Antibody Fv variants against N-acetylmuramoyl-L-alanine amidase

An arginine stands out from the mostly helical site considered here on N-acetylmuramoyl-L-alanine amidase, offering a positive charge at its tip and a long, nonpolar stem to pack against. The binder is an antibody Fv. All structures and outcomes below are computed predictions, plausible but not verified by experiment.

Target sequence: MRKIEKIIIHCSATPPQSDIGVREIDMWHKERGWKGCGYHYVIKRDGEIQKGRGVEEIGAHTKGFNAKSIGICLVGGVDKNGKARDTKTQKQEASLRALLGELTEEFKGAEVLGHRDLDPNKECPSFDVRRWLNV

Starting Fv: VH: QVQLVQSGAEVKKPGASVKVSCKAFGYLNKYSAIHWVRQAPGQGLEWVGWINYGNGKTNYAQKFQGRVTMTRDTSISTAYMELSRLRSDDTAVYYCARSFVVAPMFDIWGQGTMVTVSS VL: DIQMTQSPSSVSASVGDRVTIACRASESVSGWLNWYQQRPGKAPQLLIYAADILKSGVPSRFSGSGSGTDFTLTINSLQPEDFATYYCQQGNSGPWTFGGGTKLEIK

Here is the predicted structure of the unmutated complex.
Amino acid sequence: MRKIEKIIIHCSATPPQSDIGVREIDMWHKERGWKGCGYHYVIKRDGEIQKGRGVEEIGAHTKGFNAKSIGICLVGGVDKNGKARDTKTQKQEASLRALLGELTEEFKGAEVLGHRDLDPNKECPSFDVRRWLNV
Amino acid sequence: QVQLVQSGAEVKKPGASVKVSCKAFGYLNKYSAIHWVRQAPGQGLEWVGWINYGNGKTNYAQKFQGRVTMTRDTSISTAYMELSRLRSDDTAVYYCARSFVVAPMFDIWGQGTMVTVSS
Amino acid sequence: DIQMTQSPSSVSASVGDRVTIACRASESVSGWLNWYQQRPGKAPQLLIYAADILKSGVPSRFSGSGSGTDFTLTINSLQPEDFATYYCQQGNSGPWTFGGGTKLEIK
């Protein structure tokens, strides 16, 4: 099993009415020349947790950090005008909290971060993960 | 998998204090919280308080403010609840339970510690 | 504090029956409603979290539903081992309050 040091939260940067899932993300990432969905988990607007890339596979979600991380994508992250905004639905928030509980137990010592905590030029996932975790 | 093992039963007189321990076997991480929940004989569950295992911050139910202290010792993976100025209506089974700080669902419970307060 | 009210306080049912237990919060709990089973003489065990997600290993005859303030636990095809007291608990804001419990007895 890969050693996992980070669990990194992303958004799809899609507006609220675009309820895409792992199928669409897989297609988009293949169009970029990748082997498929770069995230390990995708959380749809209704809170459904979809599995993307297997957890033993190296993801394609955070340059420089993929080898030792799990990537989680929240579908959303911009308003109708394309501006970064915390658009999490109530169901997405519940699912994210539950998934992080399970993953932090499975991958002991892993730190939970947002993409923007590792790349100062990014707003993804459009909210402050560390402040949200109250840590 | 994490298991929580609590200290043994206590018999106390009114006015005394009791300190119950909760030792985790397995890994607790900085995103974990340890809750204390009590159950008087024949009664329901009553939340007493919690401690953030990572930073040691606590929060107590208003009923217990000023009488309860929760601590943890990360070097031995143990959390504690101390309840002072005991009275007969503190007689209960005291459980520790684990949650994640961001997900306050109690997925692992200790076996419970009976505390009996009688003169 | 968010007050959690369960109904009924007790229910008698037969093996094979469908049982429904209600839980109402005094204010919205943002989908964070958990259900526990406590068998006699044992610690509680988590059954359902986030209103409708079964904990791993919980039989599919258990289900949860609801949103906002009104939540339901359903047991389809009641089994002998389902004799227990059931508690709801909100995980939205501290203090993390419990309902008063529902004792399930077999006729």

Numbering runs sequentially along each chain and follows no antibody scheme. Binder residues are marked heavy or light, and all others belong to the target. In the starting design, heavy CDR-H3 lies against that arginine, R97, and nearby G101 and E105. Heavy CDR-H1 reaches from T104 to V112, while the light chain meets K91, A94 and A98. Each variant is built on the running best and compared with it.

The predicted binding verdict for heavy Y31->V/V102->I is worse, so the starting design stays. In that design, heavy Y31 rests against target T104, V112, L133 and V135 and hydrogen bonds to the V112 backbone, while heavy V102 contacts R97 and L133. The variant cannot be placed reliably on the target. Valine lacks tyrosine's reach and hydroxyl, and isoleucine may crowd R97, so either replacement could contribute.

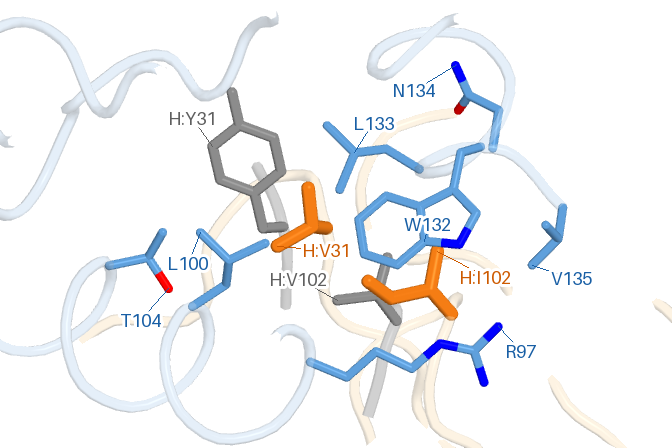
Heavy Y31->V/V102->I near target R97, T104, L133 and V135, with old side chains gray, new ones orange and target residues blue. Dashes in these pictures mark polar contacts in a single prediction; the text goes by what most predictions agree on, which may be fewer bonds.

If heavy Y27->F/light S30->G is introduced, binding is expected to be impaired, and the pair is dropped. Heavy Y27 lies along target K108 and hydrogen bonds to the G109 backbone, whereas light S30 only grazes Q90. Phenylalanine removes a hydroxyl and glycine may loosen the light loop, but with no dependable model of the new complex, the cause remains open.

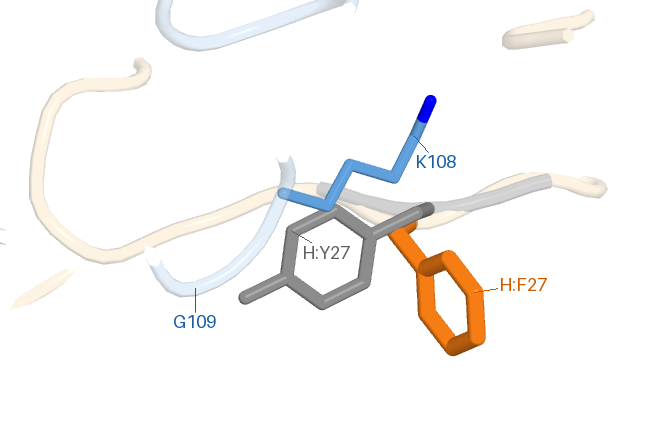
Heavy Y27->F beside target K108 and G109.

Against the target, the light W32->E/G91->E form is predicted to perform worse than the running best and is set aside. Light W32 covers target A94, and light G91 has no consistent partner. Where the glutamates would sit is uncertain. A carboxylate is a poor match for alanine's methyl group, and putting two near the interface may carry a cost in shedding water.

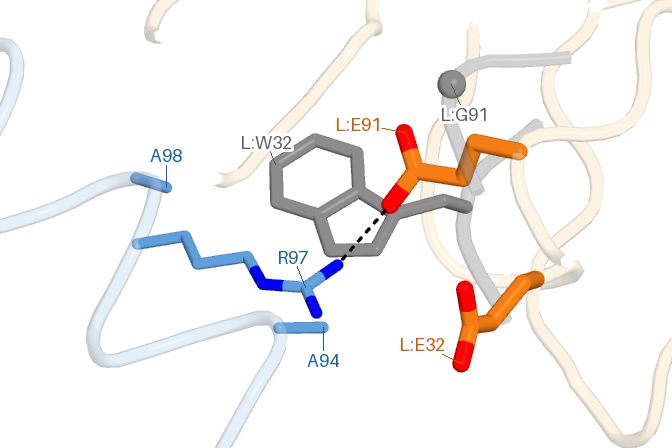
Light W32->E/G91->E with target A94, R97 and A98.

Assuming the binder acquires light S30->E/G31->V, the complex is predicted to be more stable, and this becomes the running best. Both original CDR-L1 residues merely brush target Q90. Now light E30 hydrogen bonds to it and light V31 packs against it, while the light A50 backbone gains a hydrogen bond to K91. The larger side chains seem to close a gap around the glutamine, though their separate contributions are unknown.

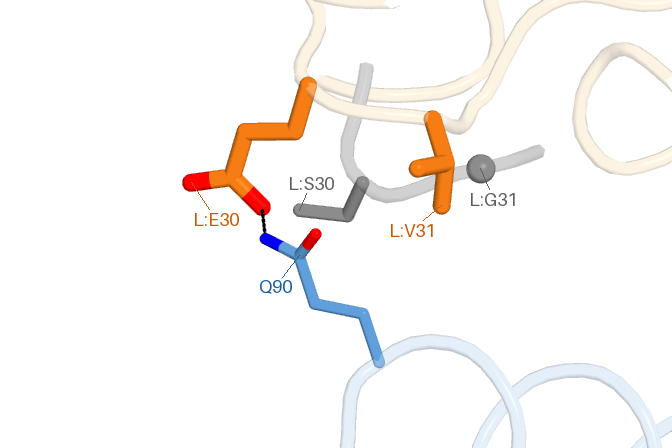
Light S30->E/G31->V around target Q90.

Following heavy N29->L/R98->G, the target is expected to be bound worse than by the running best, which stands. Heavy N29 hydrogen bonds to the backbone and side chain of target T104, and heavy R98 forms a salt bridge with E105. Neither new residue keeps a steady contact, and heavy V102 also loses its packing against W132 and L133. Giving up these polar pairings probably contributes to the decline.

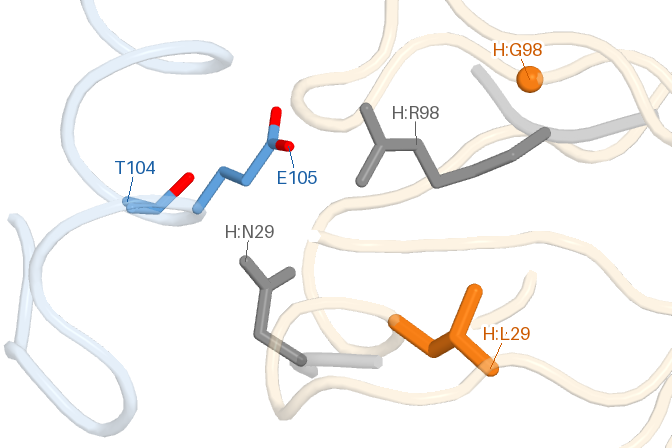
Heavy N29->L/R98->G opposite target T104 and E105.

For heavy F100->W/light D52->S, the computed binding verdict is far worse, and neither replacement is kept. Heavy F100 nestles among target R97, L100, G101 and L133, where glycine's missing side chain leaves room for a ring. Light D52 makes a salt bridge with K91. No trustworthy arrangement emerges for the variant, but tryptophan may overfill that hollow, and serine cannot supply the charge.

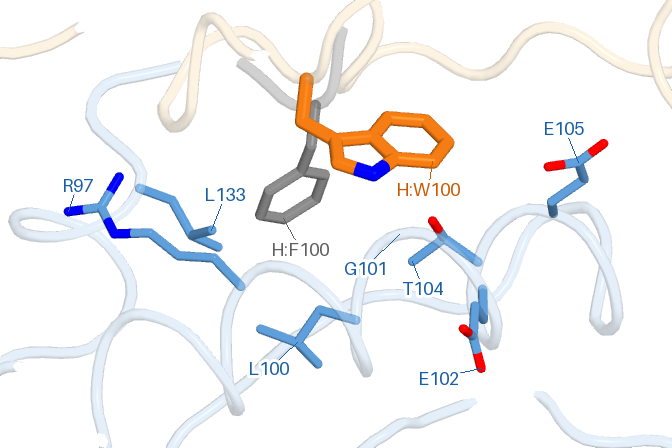
Heavy F100->W among target R97, L100, G101, T104 and L133.

If heavy N29->K/light D52->Y is introduced, the prediction is impaired binding, leaving the running best unchanged. These replacements remove the amide that bonds to target T104 and the carboxylate that pairs with K91. The new contacts are unresolved. Both variants lacking light D52 fare poorly, which suggests a useful salt bridge, although each also alters the heavy chain.

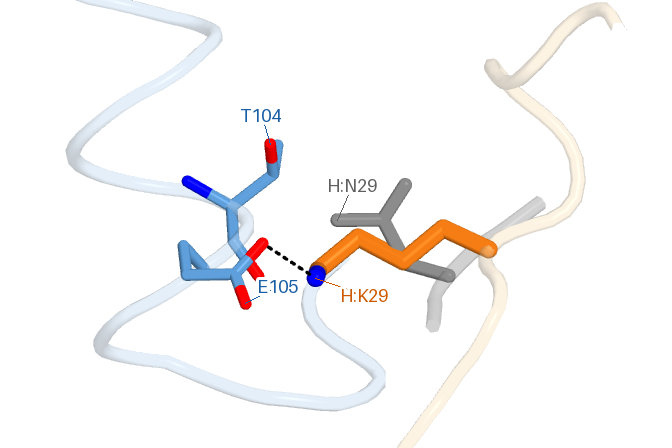
Heavy N29->K next to target T104 and E105.

Against the target, the heavy N29->H/F100->Y form is modelled as far worse than the running best and goes no further. Histidine displaces the asparagine bonded to target T104, and tyrosine adds a hydroxyl to the ring lying against L100, G101 and L133. The variant has no clear binding geometry. One possibility is that the largely nonpolar hollow has neither room nor a partner for that hydroxyl.

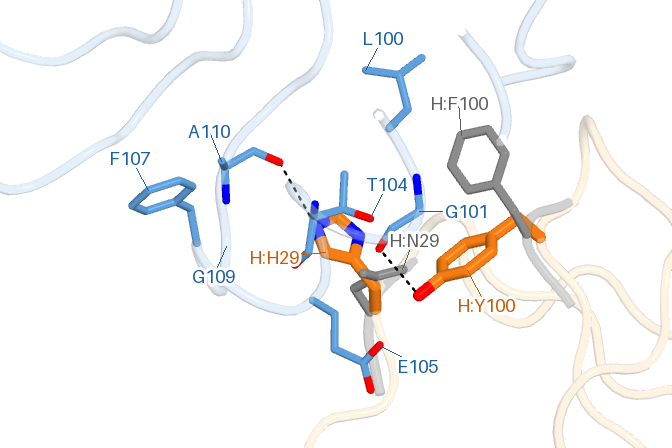
Heavy N29->H/F100->Y with target L100, G101, T104 and E105.

Assuming the binder acquires heavy V102->G/light Y49->F, the computed complex is far more stable, and both replacements are carried forward. Heavy V102 packs against target R97, W132 and L133 and bonds to R97 through its backbone. Glycine hardly reaches R97, and the heavy V101 backbone takes up a hydrogen bond to it instead. Light Y49, a framework residue, contacts A98, whereas light F49 spreads across A94, S95 and A98. Light V31 and light I53 gain packing against K91, though the light A50 bond to it disappears. Trimming the two side chains may let the Fv settle more snugly on the helix, but neither can be credited alone.

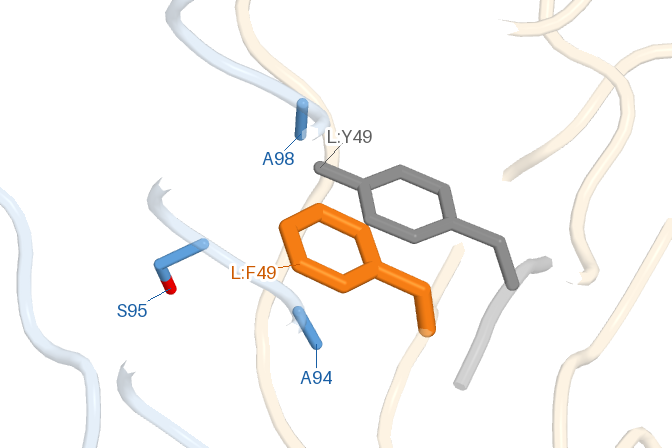
Light Y49->F alongside target A94, S95 and A98.

Following heavy F100->Q/A103->E, the target is predicted to be bound far worse than by the running best, so the pair is discarded. Heavy Q100 touches target R97 and hydrogen bonds to its backbone but gives up the ring's contacts with L100, G101 and L133. Heavy E103 keeps alanine's contact with R97 and adds A94. The light A50 bond to K91 returns, while the bonds from heavy V2 to E105 and heavy N29 to the T104 backbone go, as does light F49's contact with S95. The gains apparently cannot offset these losses.

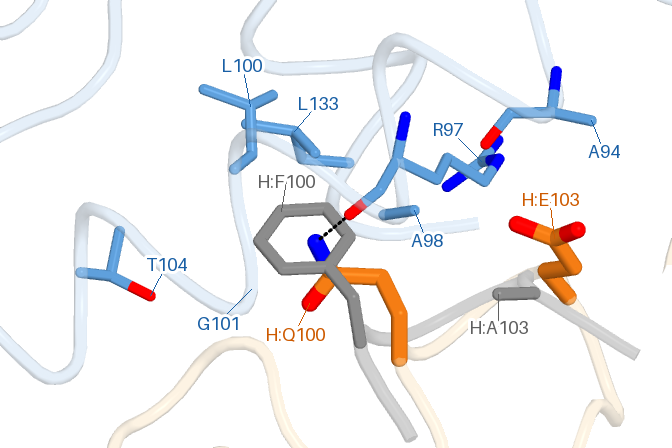
Heavy F100->Q/A103->E near target A94, R97, L100, G101 and L133.

With heavy Y27->Q/light W32->Q in the binder, predicted binding holds about steady, and the running best is retained. Heavy Q27 loses the tyrosine's contacts with target K108 and G109, and heavy N29 loses its bond to the T104 backbone. Light Q32 keeps Q90 but leaves E93 and A94. In return, heavy V101 reaches L133 and the light V31 backbone bonds to Q90. Either these gains compensate or the two aromatic rings contribute less than their contacts suggest.

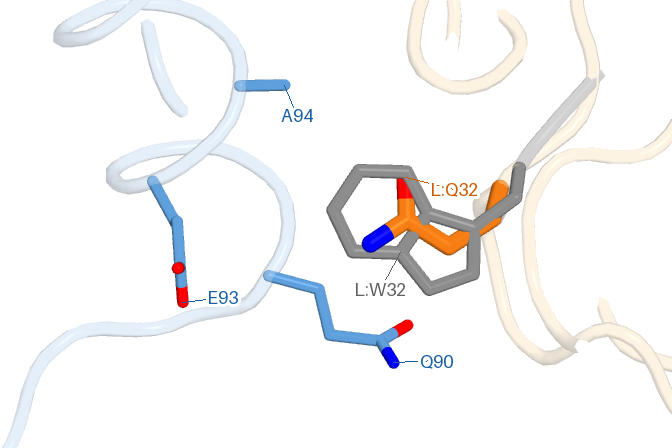
Light W32->Q beside target Q90, E93 and A94.

If heavy N29->S/A103->K is introduced, binding is expected to improve, and the variant becomes the running best. Heavy S29 simply rests against target T104, where asparagine makes hydrogen bonds. Heavy A103 packs against R97, whereas heavy K103 only skims E93 and R97. The light A50 bond to K91 is restored, but packing is lost between heavy Y31 and V135, light F49 and S95, and light I53 and K91. These contacts do not readily explain the gain, though attraction between the new lysine and E93 might help.

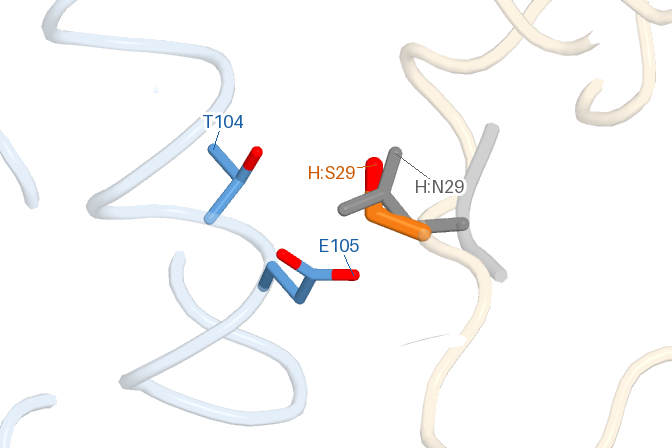
Heavy N29->S next to target T104 and E105.

Against the target, the heavy Y27->F/Y31->F form is predicted to do worse than the running best, so both tyrosines stay. Heavy F27 keeps target E105 and K108 but loses T104 and the bond to the G109 backbone. Heavy F31 still lies against T104, V112 and L133, without the bond to the V112 backbone. Light I53 regains K91. With most packing preserved, the missing hydroxyls are the likely cause. The earlier tolerance of heavy Q27 points tentatively to heavy Y31 as the more important donor.

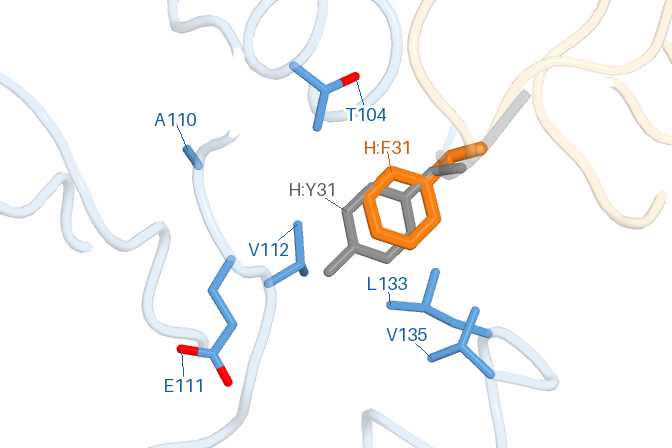
Heavy Y31->F among target T104, V112, L133 and V135.

Assuming the binder acquires heavy Y27->W/F100->E, the modelled complex is far less stable, and the running best holds. Heavy W27 packs against target K108 and G109 and bonds to the backbone of T104 instead of G109. Heavy E100 forms a salt bridge with R97 but abandons L100, G101 and L133, while heavy V101 picks up V135. Even a complementary charge seems a poor exchange for the phenyl ring, although the tryptophan may share responsibility.

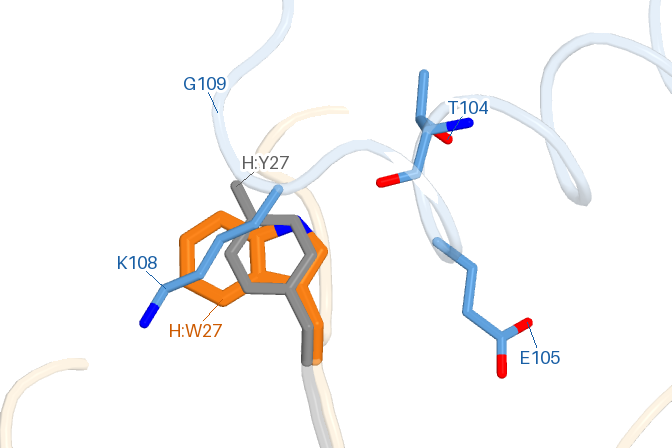
Heavy Y27->W with target T104, E105, K108 and G109.

The best design overall combines heavy N29->S/V102->G/A103->K with light S30->E/G31->V/Y49->F. It is predicted to bind far better than the start, and its interface is modelled with confidence.

Final Fv: VH: QVQLVQSGAEVKKPGASVKVSCKAFGYLSKYSAIHWVRQAPGQGLEWVGWINYGNGKTNYAQKFQGRVTMTRDTSISTAYMELSRLRSDDTAVYYCARSFVGKPMFDIWGQGTMVTVSS VL: DIQMTQSPSSVSASVGDRVTIACRASESVEVWLNWYQQRPGKAPQLLIFAADILKSGVPSRFSGSGSGTDFTLTINSLQPEDFATYYCQQGNSGPWTFGGGTKLEIK

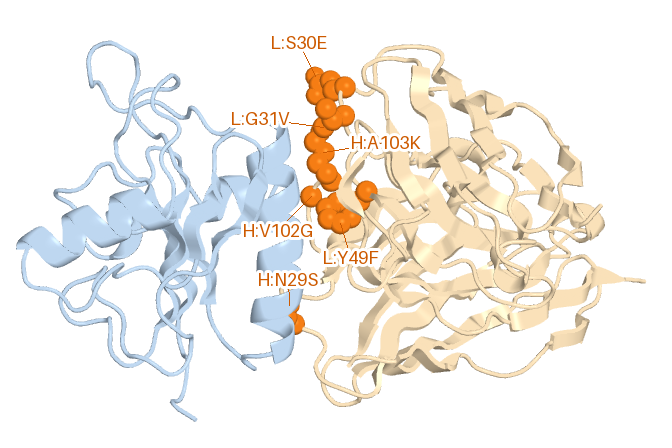
The whole final complex, with the target pale blue, the binder pale orange and side chains that differ from the start as orange spheres.

The predictions favor a nonpolar centre flanked by polar anchors, with the caution that every variant changes two positions at once. The clearest preference is for heavy F100 against target R97, L100, G101 and L133: every variant with tryptophan, tyrosine, glutamine or glutamate there is predicted to bind far worse. Around it, they favor heavy Y31 with its hydroxyl on the V112 backbone, a positive heavy R98 opposite E105 and a negative light D52 opposite K91. Light E30 and light V31 suit Q90, and a plain phenyl ring at light 49 suits A94 and A98.

The favored design also has small residues at heavy 29 and heavy 102 and lysine at heavy 103, with the CDR-H3 backbone supplying the hydrogen bond to R97. Heavy 27 and light 32 appear more negotiable, since they tolerate glutamine together. The changes the predictions discourage are extra bulk or polarity in the central hollow, larger side chains at heavy 29, loss of either salt bridge and replacement of the CDR-H1 tyrosines with phenylalanine.